# Designing a minibinder for N5-carboxyaminoimidazole ribonucleotide mutase

A protein surface that mixes oily side chains, charges and backbone amides poses a chemical problem: covering it displaces water, and polar groups that lose water need new partners. Here that surface belongs to N5-carboxyaminoimidazole ribonucleotide mutase, and the binder is an 86-residue miniprotein. Every structure and binding effect described here is computed, not measured.

Target sequence: MEACVDILNEMGIPNEIKVISAHRNPKKLMEYVTGLKDNGTEVVIAGAGGAAALPGAIASWTTLPVIGVPIASSELKGVDSLYSIVQMPPGIPVACVAIGSWGARNAAYFALQILGLKYSDFKEKYENYRSSLNK

Starting binder: SEEEKKRKKERLLEAEERYFEVLSAIAGDDDDDDDEERIVNNKNGRPPVLVAEDRVRISPNATAEQFAELFEAWADFRQAMYDSVQ

Predicted starting complex, target first:
Amino acid sequence: MEACVDILNEMGIPNEIKVISAHRNPKKLMEYVTGLKDNGTEVVIAGAGGAAALPGAIASWTTLPVIGVPIASSELKGVDSLYSIVQMPPGIPVACVAIGSWGARNAAYFALQILGLKYSDFKEKYENYRSSLNK
Amino acid sequence: SEEEKKRKKERLLEAEERYFEVLSAIAGDDDDDDDEERIVNNKNGRPPVLVAEDRVRISPNATAEQFAELFEAWADFRQAMYDSVQ
Repeated sequence: MEACVDILNEMGIPNEIKVISAHRNPKKLMEYVTGLKDNGTEVVIAGAGGAAALPGAIASWTTLPVIGVPIASSELKGVDSLYSIVQMPPGIPVACVAIGSWGARNAAYFALQILGLKYSDFKEKYENYRSSLNK
Repeated sequence: SEEEKKRKKERLLEAEERYFEVLSAIAGDDDDDDDEERIVNNKNGRPPVLVAEDRVRISPNATAEQFAELFEAWADFRQAMYDSVQ
């Protein structure tokens, strides 16, 4: 998830990082997540390995958009994480990106795209970034 | 109804707790109970982006039976999620 944060910082997007031990304190996770909207959070990027339930757990307690990043942390090389993230029931979506660093980076760009729908500065930042890549 | 919605949320939390209990039984004992929290680039406003990370890892020695229990608990959790928005 470091690659994600690096891009958020490069683009000047204020962010908060929280390492969550969801398997130890699911109730604490629920209480934290239900408060996010009131604290000004607009997008959640959630990275998890193994049977990667964190993105889905967050999505079940908030209406904010959730971007799931599958982490390669087992002998299955992140395929288990990918399947757990994308297999969400109708009504509780999680957007999923690539396994590992490629996904972590694109989660930051996707968050920038989402914010750009509301904030013209962020819209311009993403458009300028794409222009700098020469299409 | 509000009572039905509340009951579905209670069942959702129960399914979530069961899933994470099953996961904890087959996770490595990297007991990192401390919440780690850092705010980056939050100088003049609220942080619009939360980056959350779960560092739990499944033991390479988990048995097929333990995986089956985990997948069943995950399916129940997903069903409770679906029920909570009906």

Each mutant is made from the running best and compared with it. Mutations are always in the binder, and target residues are identified as such.

## 1. D35→E/V40→Y

Binder D35 lies in a loop and V40 in the first strand; their contacts are unknown because the starting design cannot be placed reliably. What does D35→E/V40→Y do to the predicted strength of the complex?

It strengthens it, and this mutant becomes the running best. E35 forms a salt bridge with target K28. Y40 rests against target V5, N9, N15 and I17 and shares a backbone hydrogen bond with N15. The charge pair and the broad ring may both help settle the binder.

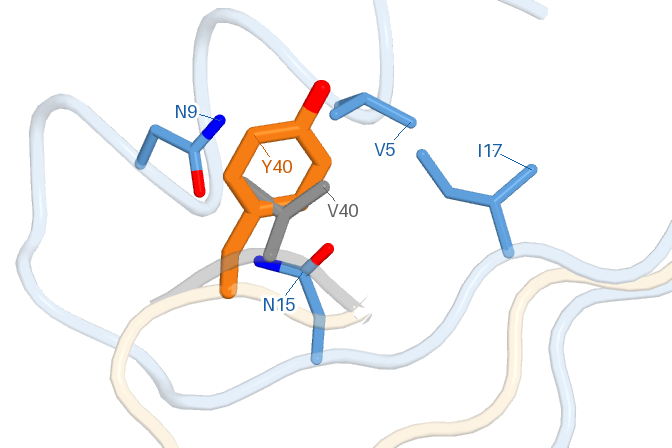
V40→Y beside target V5, N9, N15 and I17, with the old side chain gray, the new one orange and target residues blue. The close-ups each come from a single predicted structure, whose polar contacts are dashed; the description keeps to bonds found in a majority of the models.

## 2. E53→H/F71→M/M81→Y

Second-strand E53 touches target M1 and pairs with the backbone of target K18 and I20. In the second helix, F71 meets target A51 and D80, and M81 meets target G56, M88, P89 and I92. Does replacing all three weaken the modelled interaction?

Yes, and the mutant is dropped. It has no dependable docking position, so contacts cannot identify the cause.

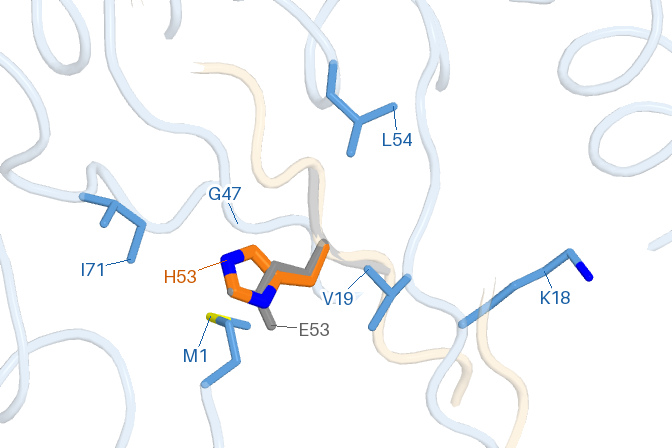
E53→H near target M1, K18, V19 and G47.

## 3. L12→N/M81→F

First-helix L12 leans on target W61, while M81 sits against the largely nonpolar patch around target M88. Is the predicted binding of L12→N/M81→F stronger or weaker?

Weaker, and the running best stands. Again the placement is uncertain. Asparagine may suit the tryptophan poorly, or a rigid ring may fit less easily than flexible methionine.

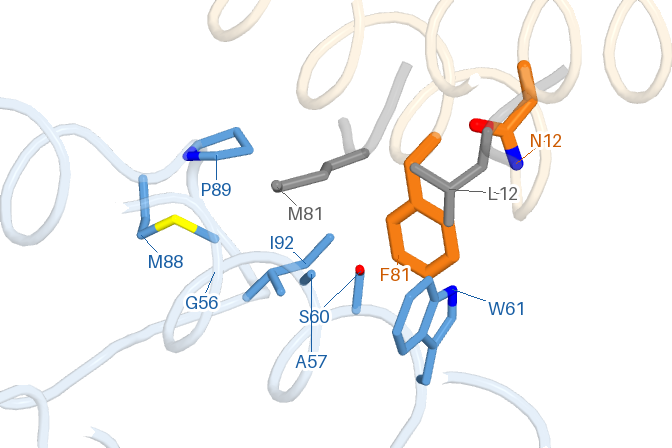
L12→N/M81→F with target G56, W61, M88, P89 and I92.

## 4. K9→M/E53→Q/R78→T

First-helix K9 touches target W61, E53 touches target M1, and second-helix R78 hydrogen-bonds to the backbone of target Q87. What do these mutations do to computed affinity?

They leave it about the same and are not kept. M9 and Q53 preserve the old contacts, and Q53 adds target V19. T78 only grazes target Q87 and P89, and binder F71 leaves target A51. Small gains and losses may cancel.

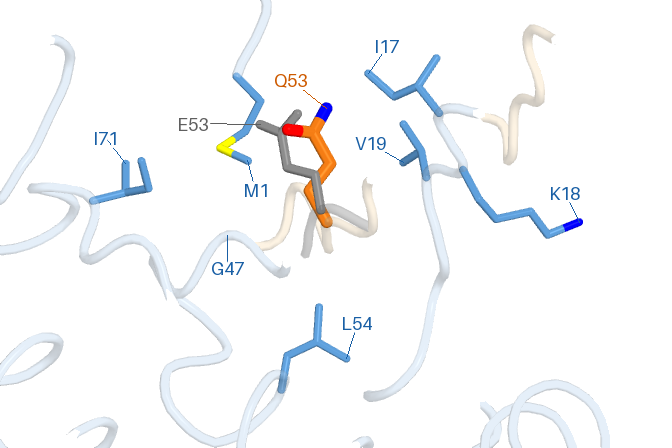
E53→Q among target M1, K18, V19 and G47.

## 5. E35→D/R46→P/P48→L

In the binder's loops, E35 forms a salt bridge with target K28, R46 forms another with target E16, and P48 contacts target P14, E42 and V43. What does this trio do to the complex's predicted strength?

Nothing notable, so the running best stays. Both salt bridges disappear, but L48 reaches target L115, Y119 and F122, and binder I39 and N41 gain backbone bonds to target I17 and N15, possibly compensating.

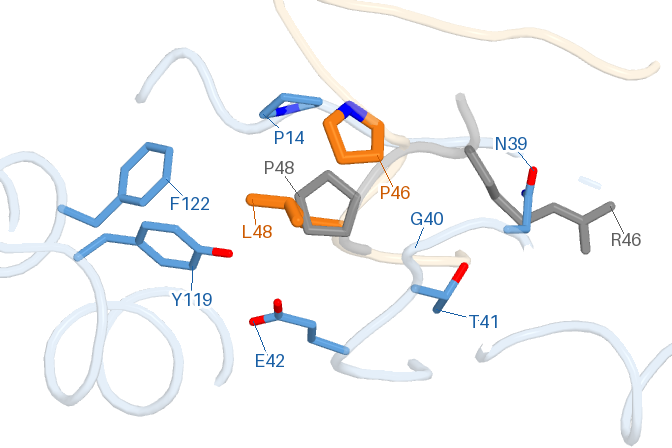
P48→L/R46→P near target P14, N39, E42, Y119 and F122.

## 6. R46→P

Besides its salt bridge with target E16, binder R46 touches target N39. Does R46→P alone weaken the interaction?

No, the modelled interaction is essentially unaffected, and the mutant is set aside. P46 lies against target N39 and G40, while binder P47 loses target E16. The salt bridge apparently adds little, as is common when water competes for the charges.

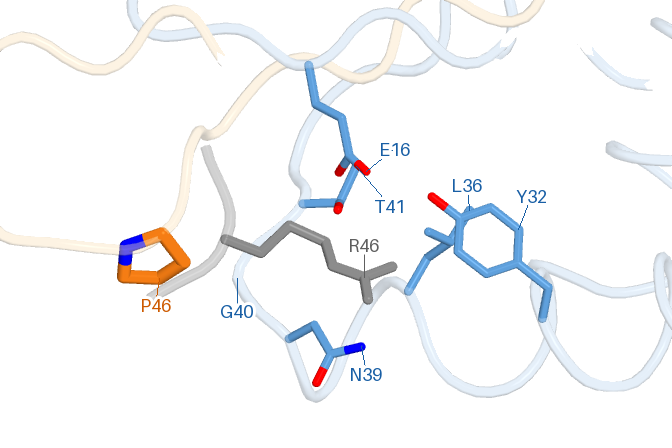
R46→P beside target E16, N39 and G40.

## 7. E37→T/E53→L

First-strand E37 holds its negative charge close to that of target E16, and E53 lies against nonpolar target M1. Which word fits the expected binding of E37→T/E53→L: stronger or weaker?

Stronger, and both mutations are carried forward. T37 still touches target E16 and hydrogen-bonds to target K18. L53 keeps the backbone pairing and meets target M1 and G47. Relief of repulsion and a better nonpolar match are both plausible, though neither is isolated.

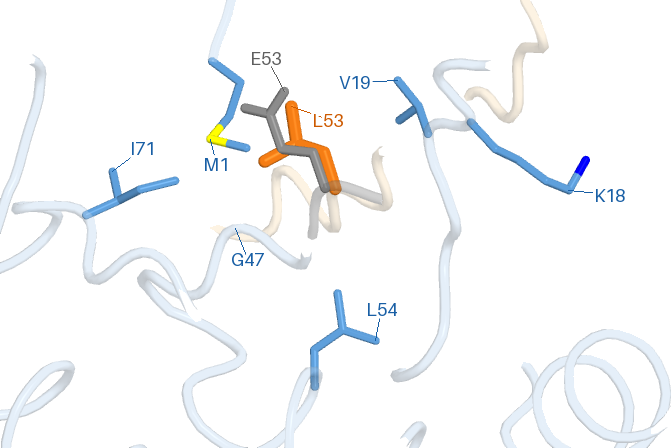
E53→L among target M1, K18, V19 and G47.

## 8. E35→I

Loop residue E35 touches target S21 and pairs its charge with target K28. What does E35→I do to predicted affinity?

It reduces it, so glutamate stays. I35 touches only target K18, and several first-helix contacts shift. Because the aspartate in mutant 5 also loses the bridge, with no net penalty, an acidic or polar side chain may matter more than that particular bond.

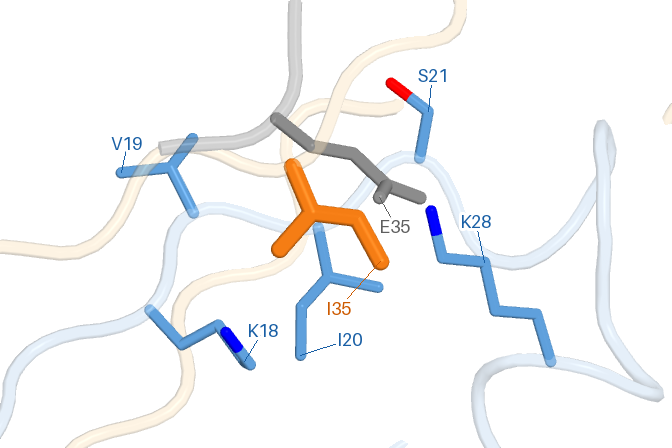
E35→I near target K18, S21 and K28.

## 9. I39→Q/V56→H

First-strand I39 rests on target E16, and loop residue V56 nestles against target H23, G50 and A51. How does I39→Q/V56→H affect the computed strength of the complex?

It weakens it, and neither mutation is kept. Q39 adds a hydrogen bond to target E16, while H56 trades valine's packing for a bond to the backbone of target G49. The new bonds may not repay the lost packing and the cost of shedding water.

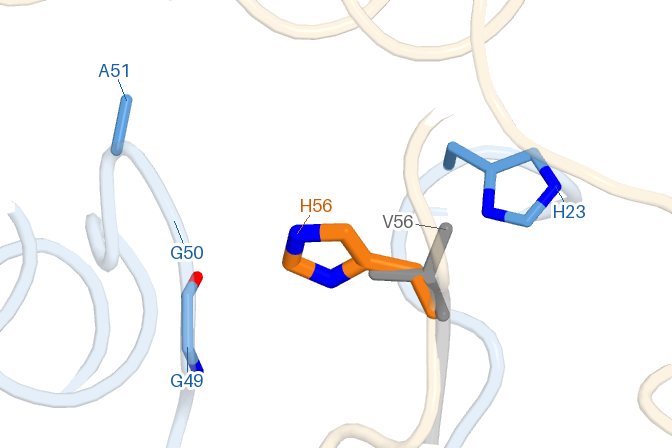
V56→H beside target H23, G49, G50 and A51.

## 10. S24→G/L50→T

First-helix S24 just brushes target H23, and second-strand L50 fits against target E16, Y32, L36 and V44. Does S24→G/L50→T weaken the predicted interaction?

Yes, so the running best is unchanged. T50 keeps its backbone bonds but loses target E16 and V44, and binder K9 leaves target W61. Reduced packing or glycine's tendency to loosen helices could be responsible.

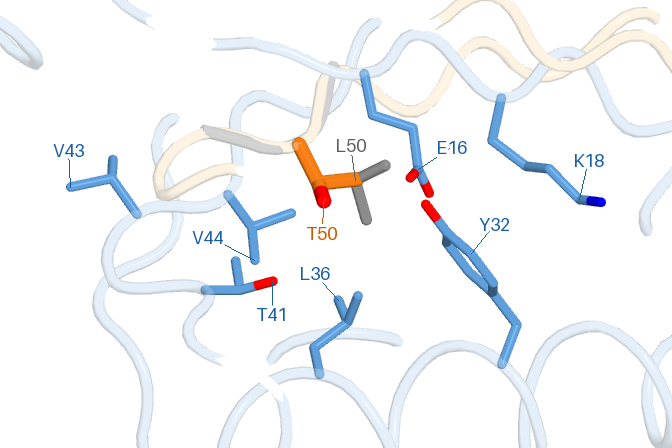
L50→T among target E16, Y32, L36 and V44.

## 11. L50→V/R78→P

Binder L50 packs around target Y32 and L36, while R78 bonds to the backbone of target Q87. Is L50→V/R78→P expected to bind more strongly or more weakly?

Much more weakly, and it is discarded. No trustworthy arrangement of the complex emerges. Proline lacks the amide hydrogen that a helix uses and may disrupt the second helix, although valine could contribute.

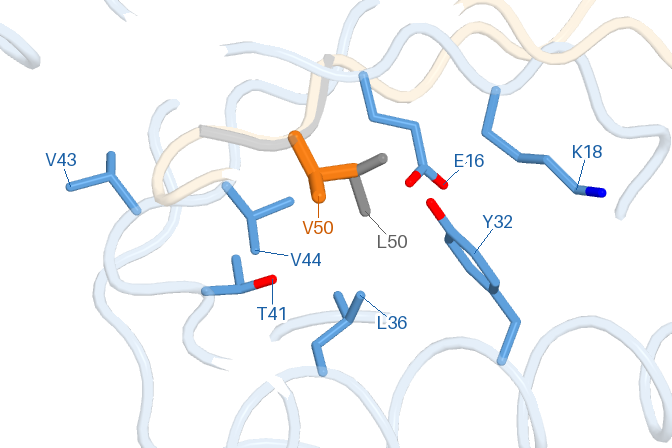
L50→V near target Y32, L36, V43 and V44.

## 12. E16→F/E17→L/R46→P

The binder's own E16 and E17, in the first helix, touch target P26, and the former hydrogen-bonds to target W61. Binder R46 touches target N39. What do these mutations do to modelled affinity?

They raise it, giving a new running best. F16 spreads across target P26, L29, M30, A57 and W61, L17 meets target P26 and K27, and P46 retains target N39. Covering this oily patch probably explains the gain, since R46→P alone is neutral in an earlier background.

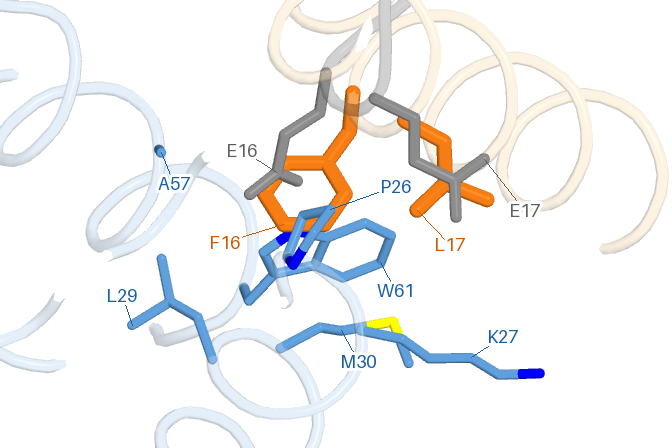
E16→F/E17→L with target P26, K27, L29, M30, A57 and W61.

## 13. P47→V/A52→R

Loop residue P47 lies along target P14, N15 and E16, and second-strand A52 makes backbone bonds to target I45 and G47. What does P47→V/A52→R do to the complex's predicted strength?

It weakens it, and the mutant is dropped. V47 makes only glancing contact. R52 keeps the backbone bonds and extends among target K18, I20, Y32, A46 and I58. Placing a charge among mostly nonpolar neighbors may be costly, as may losing proline's rigidity.

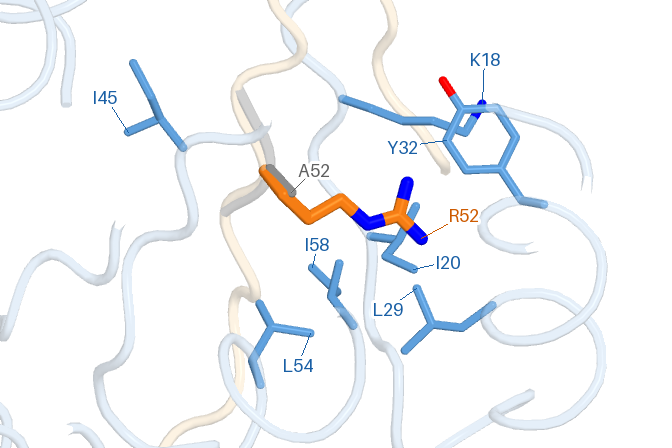
A52→R among target K18, I20, Y32 and I58.

## 14. F20→V/R38→L

First-helix F20 covers target A22, H23, P26 and A57, and first-strand R38 pairs its backbone with target I17. Does F20→V/R38→L weaken the computed interaction?

Yes, greatly, so neither is kept. V20 no longer reaches target A57, L38 loses the backbone bond, and binder L13 and F16 lose target W61 and M30, respectively. Both helix packing and strand pairing appear to suffer.

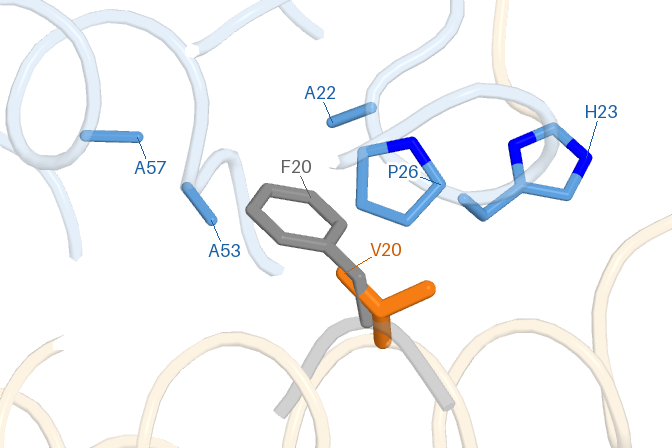
F20→V beside target A22, H23, P26 and A57.

## 15. V49→Q/R55→I

Second-strand V49 tucks against target L8, I13, N15 and I45, and loop residue R55 touches target V19. Stronger or weaker: which describes the predicted binding of V49→Q/R55→I?

Far weaker, and the running best stands. Q49 leaves valine's partners and hydrogen-bonds to the backbone of target E42 and V43, while I55 loses target V19. Vacating a largely hydrophobic pocket is a likely cost, though the two effects cannot be separated.

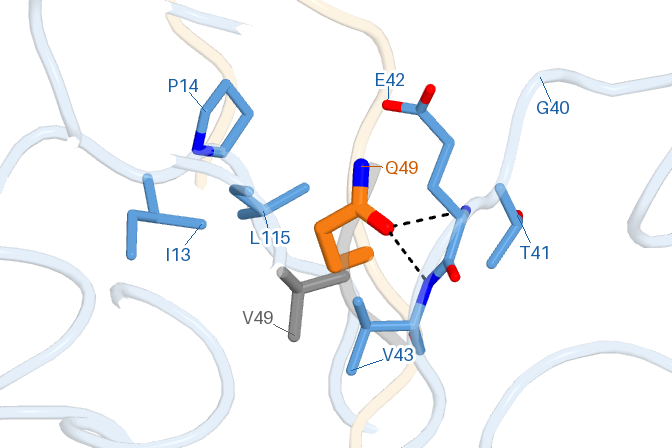
V49→Q near target I13, P14, E42, V43 and L115.

## 16. L12→I/L13→F

In the first helix, L12 touches target S60 and W61, and L13 touches target M30 and W61. What does L12→I/L13→F do to expected affinity?

It reduces it sharply, so both leucines stay. I12 scarcely reaches its partners, and F13 settles on target P26, K27 and M30. Binder F16 and F20 also lose contacts, suggesting that the new shapes unseat the helix despite being hydrophobic.

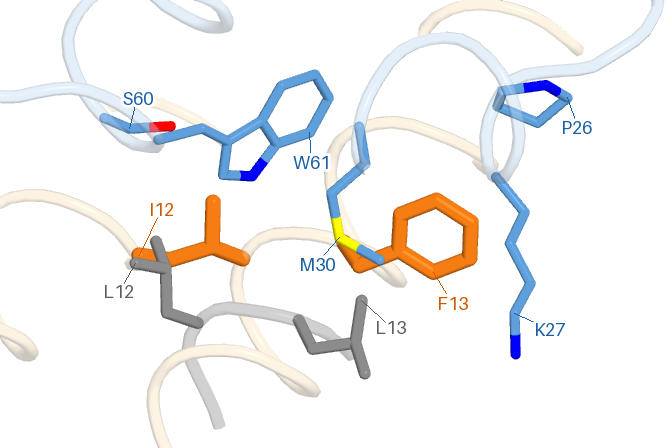
L12→I/L13→F with target P26, K27, M30, S60 and W61.

## 17. L50→T

Binder L50 still contacts target E16, Y32, L36 and V44. What does L50→T alone do to the modelled strength of the complex?

It strengthens it, and the mutant becomes the running best. T50 keeps its backbone pairing and its contacts with target Y32 and L36, and hydrogen-bonds to target T41. Binder Y19 and S24 gain bonds to the target backbone, while binder D54 loses one. Threonine favors strands and may suit this partly polar spot. The contrast with mutant 10 could reflect that mutant's glycine or the mutations adopted since.

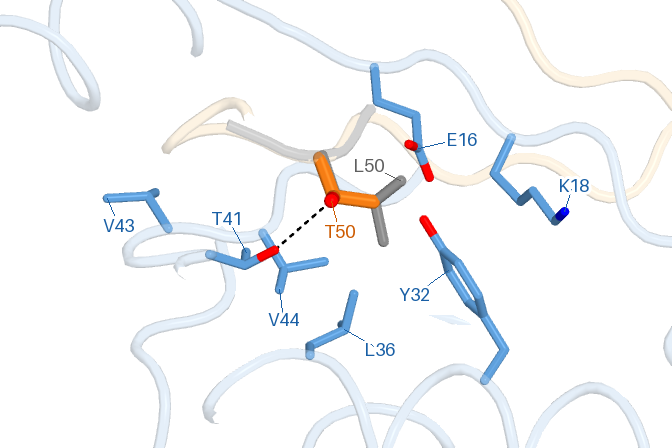
L50→T beside target Y32, L36, T41 and V43.

## 18. I39→V/G45→V/P48→Q

Binder I39 touches target E16. In the following loop, G45 has no lasting partner and P48 rests on target P14, E42 and L115. Does changing all three weaken the predicted interaction?

Yes, and the mutant is not kept. V39 retains target E16, V45 reaches target P14, and Q48 exchanges packing for extra hydrogen bonds. Binder P46 and P47 each lose a contact, so replacing glycine and proline may distort the loop.

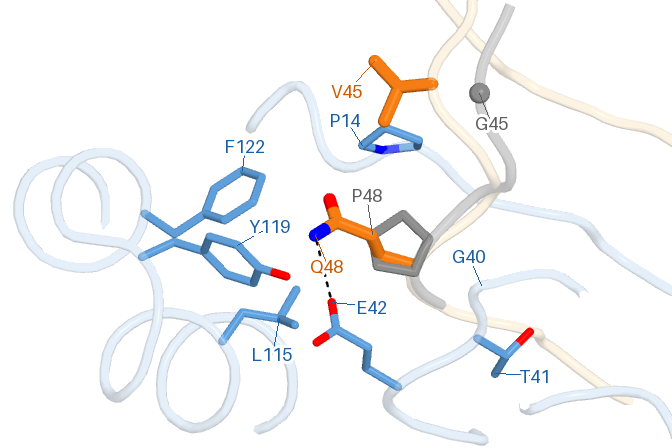
G45→V/P48→Q near target P14, E42 and L115.

## What this target wants from a binder

The overall best is mutant 17, which carries E16→F/E17→L/D35→E/E37→T/V40→Y/R46→P/L50→T/E53→L. It is predicted to bind far better than the starting design, with a confidently modelled interface.

Final binder: SEEEKKRKKERLLEAFLRYFEVLSAIAGDDDDDDEETRIYNNKNGPPPVTVALDRVRISPNATAEQFAELFEAWADFRQAMYDSVQ

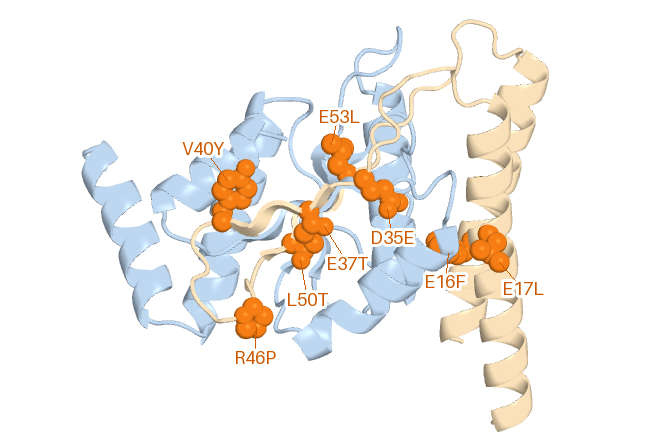
The final complex, with the target pale blue, the binder pale orange and side chains that differ from the start as orange spheres.

The predictions favor a binder that joins the target's sheet. The binder's first strand pairs with target N15, I17 and V19, and its second runs between target E16–I20 and V43–G47. On these binder strands, the favored side chains are compact and nonpolar at 49 and 52, threonine at 37 and 50, tyrosine at 40 and leucine at 53. Nearby, an acidic residue at binder position 35 faces target K28.

They also favor closely fitted hydrophobic helices. Binder L12, L13, F16, L17 and F20 cover the surface around target P26, M30, A57 and W61, while binder W74, M81, Y82 and V85 cover the region around target M88, P89 and I92. In the binder's loops, P47, P48 and V56 add packing.

The predictions argue against an acid beside target E16, large polar groups in nonpolar pockets, glycine or proline within the helices, and reshaping the well-seated leucines and phenylalanines. Most of these lessons rest on combined mutations, so individual preferences remain inferences, and extra hydrogen bonds alone do not guarantee stronger predicted binding.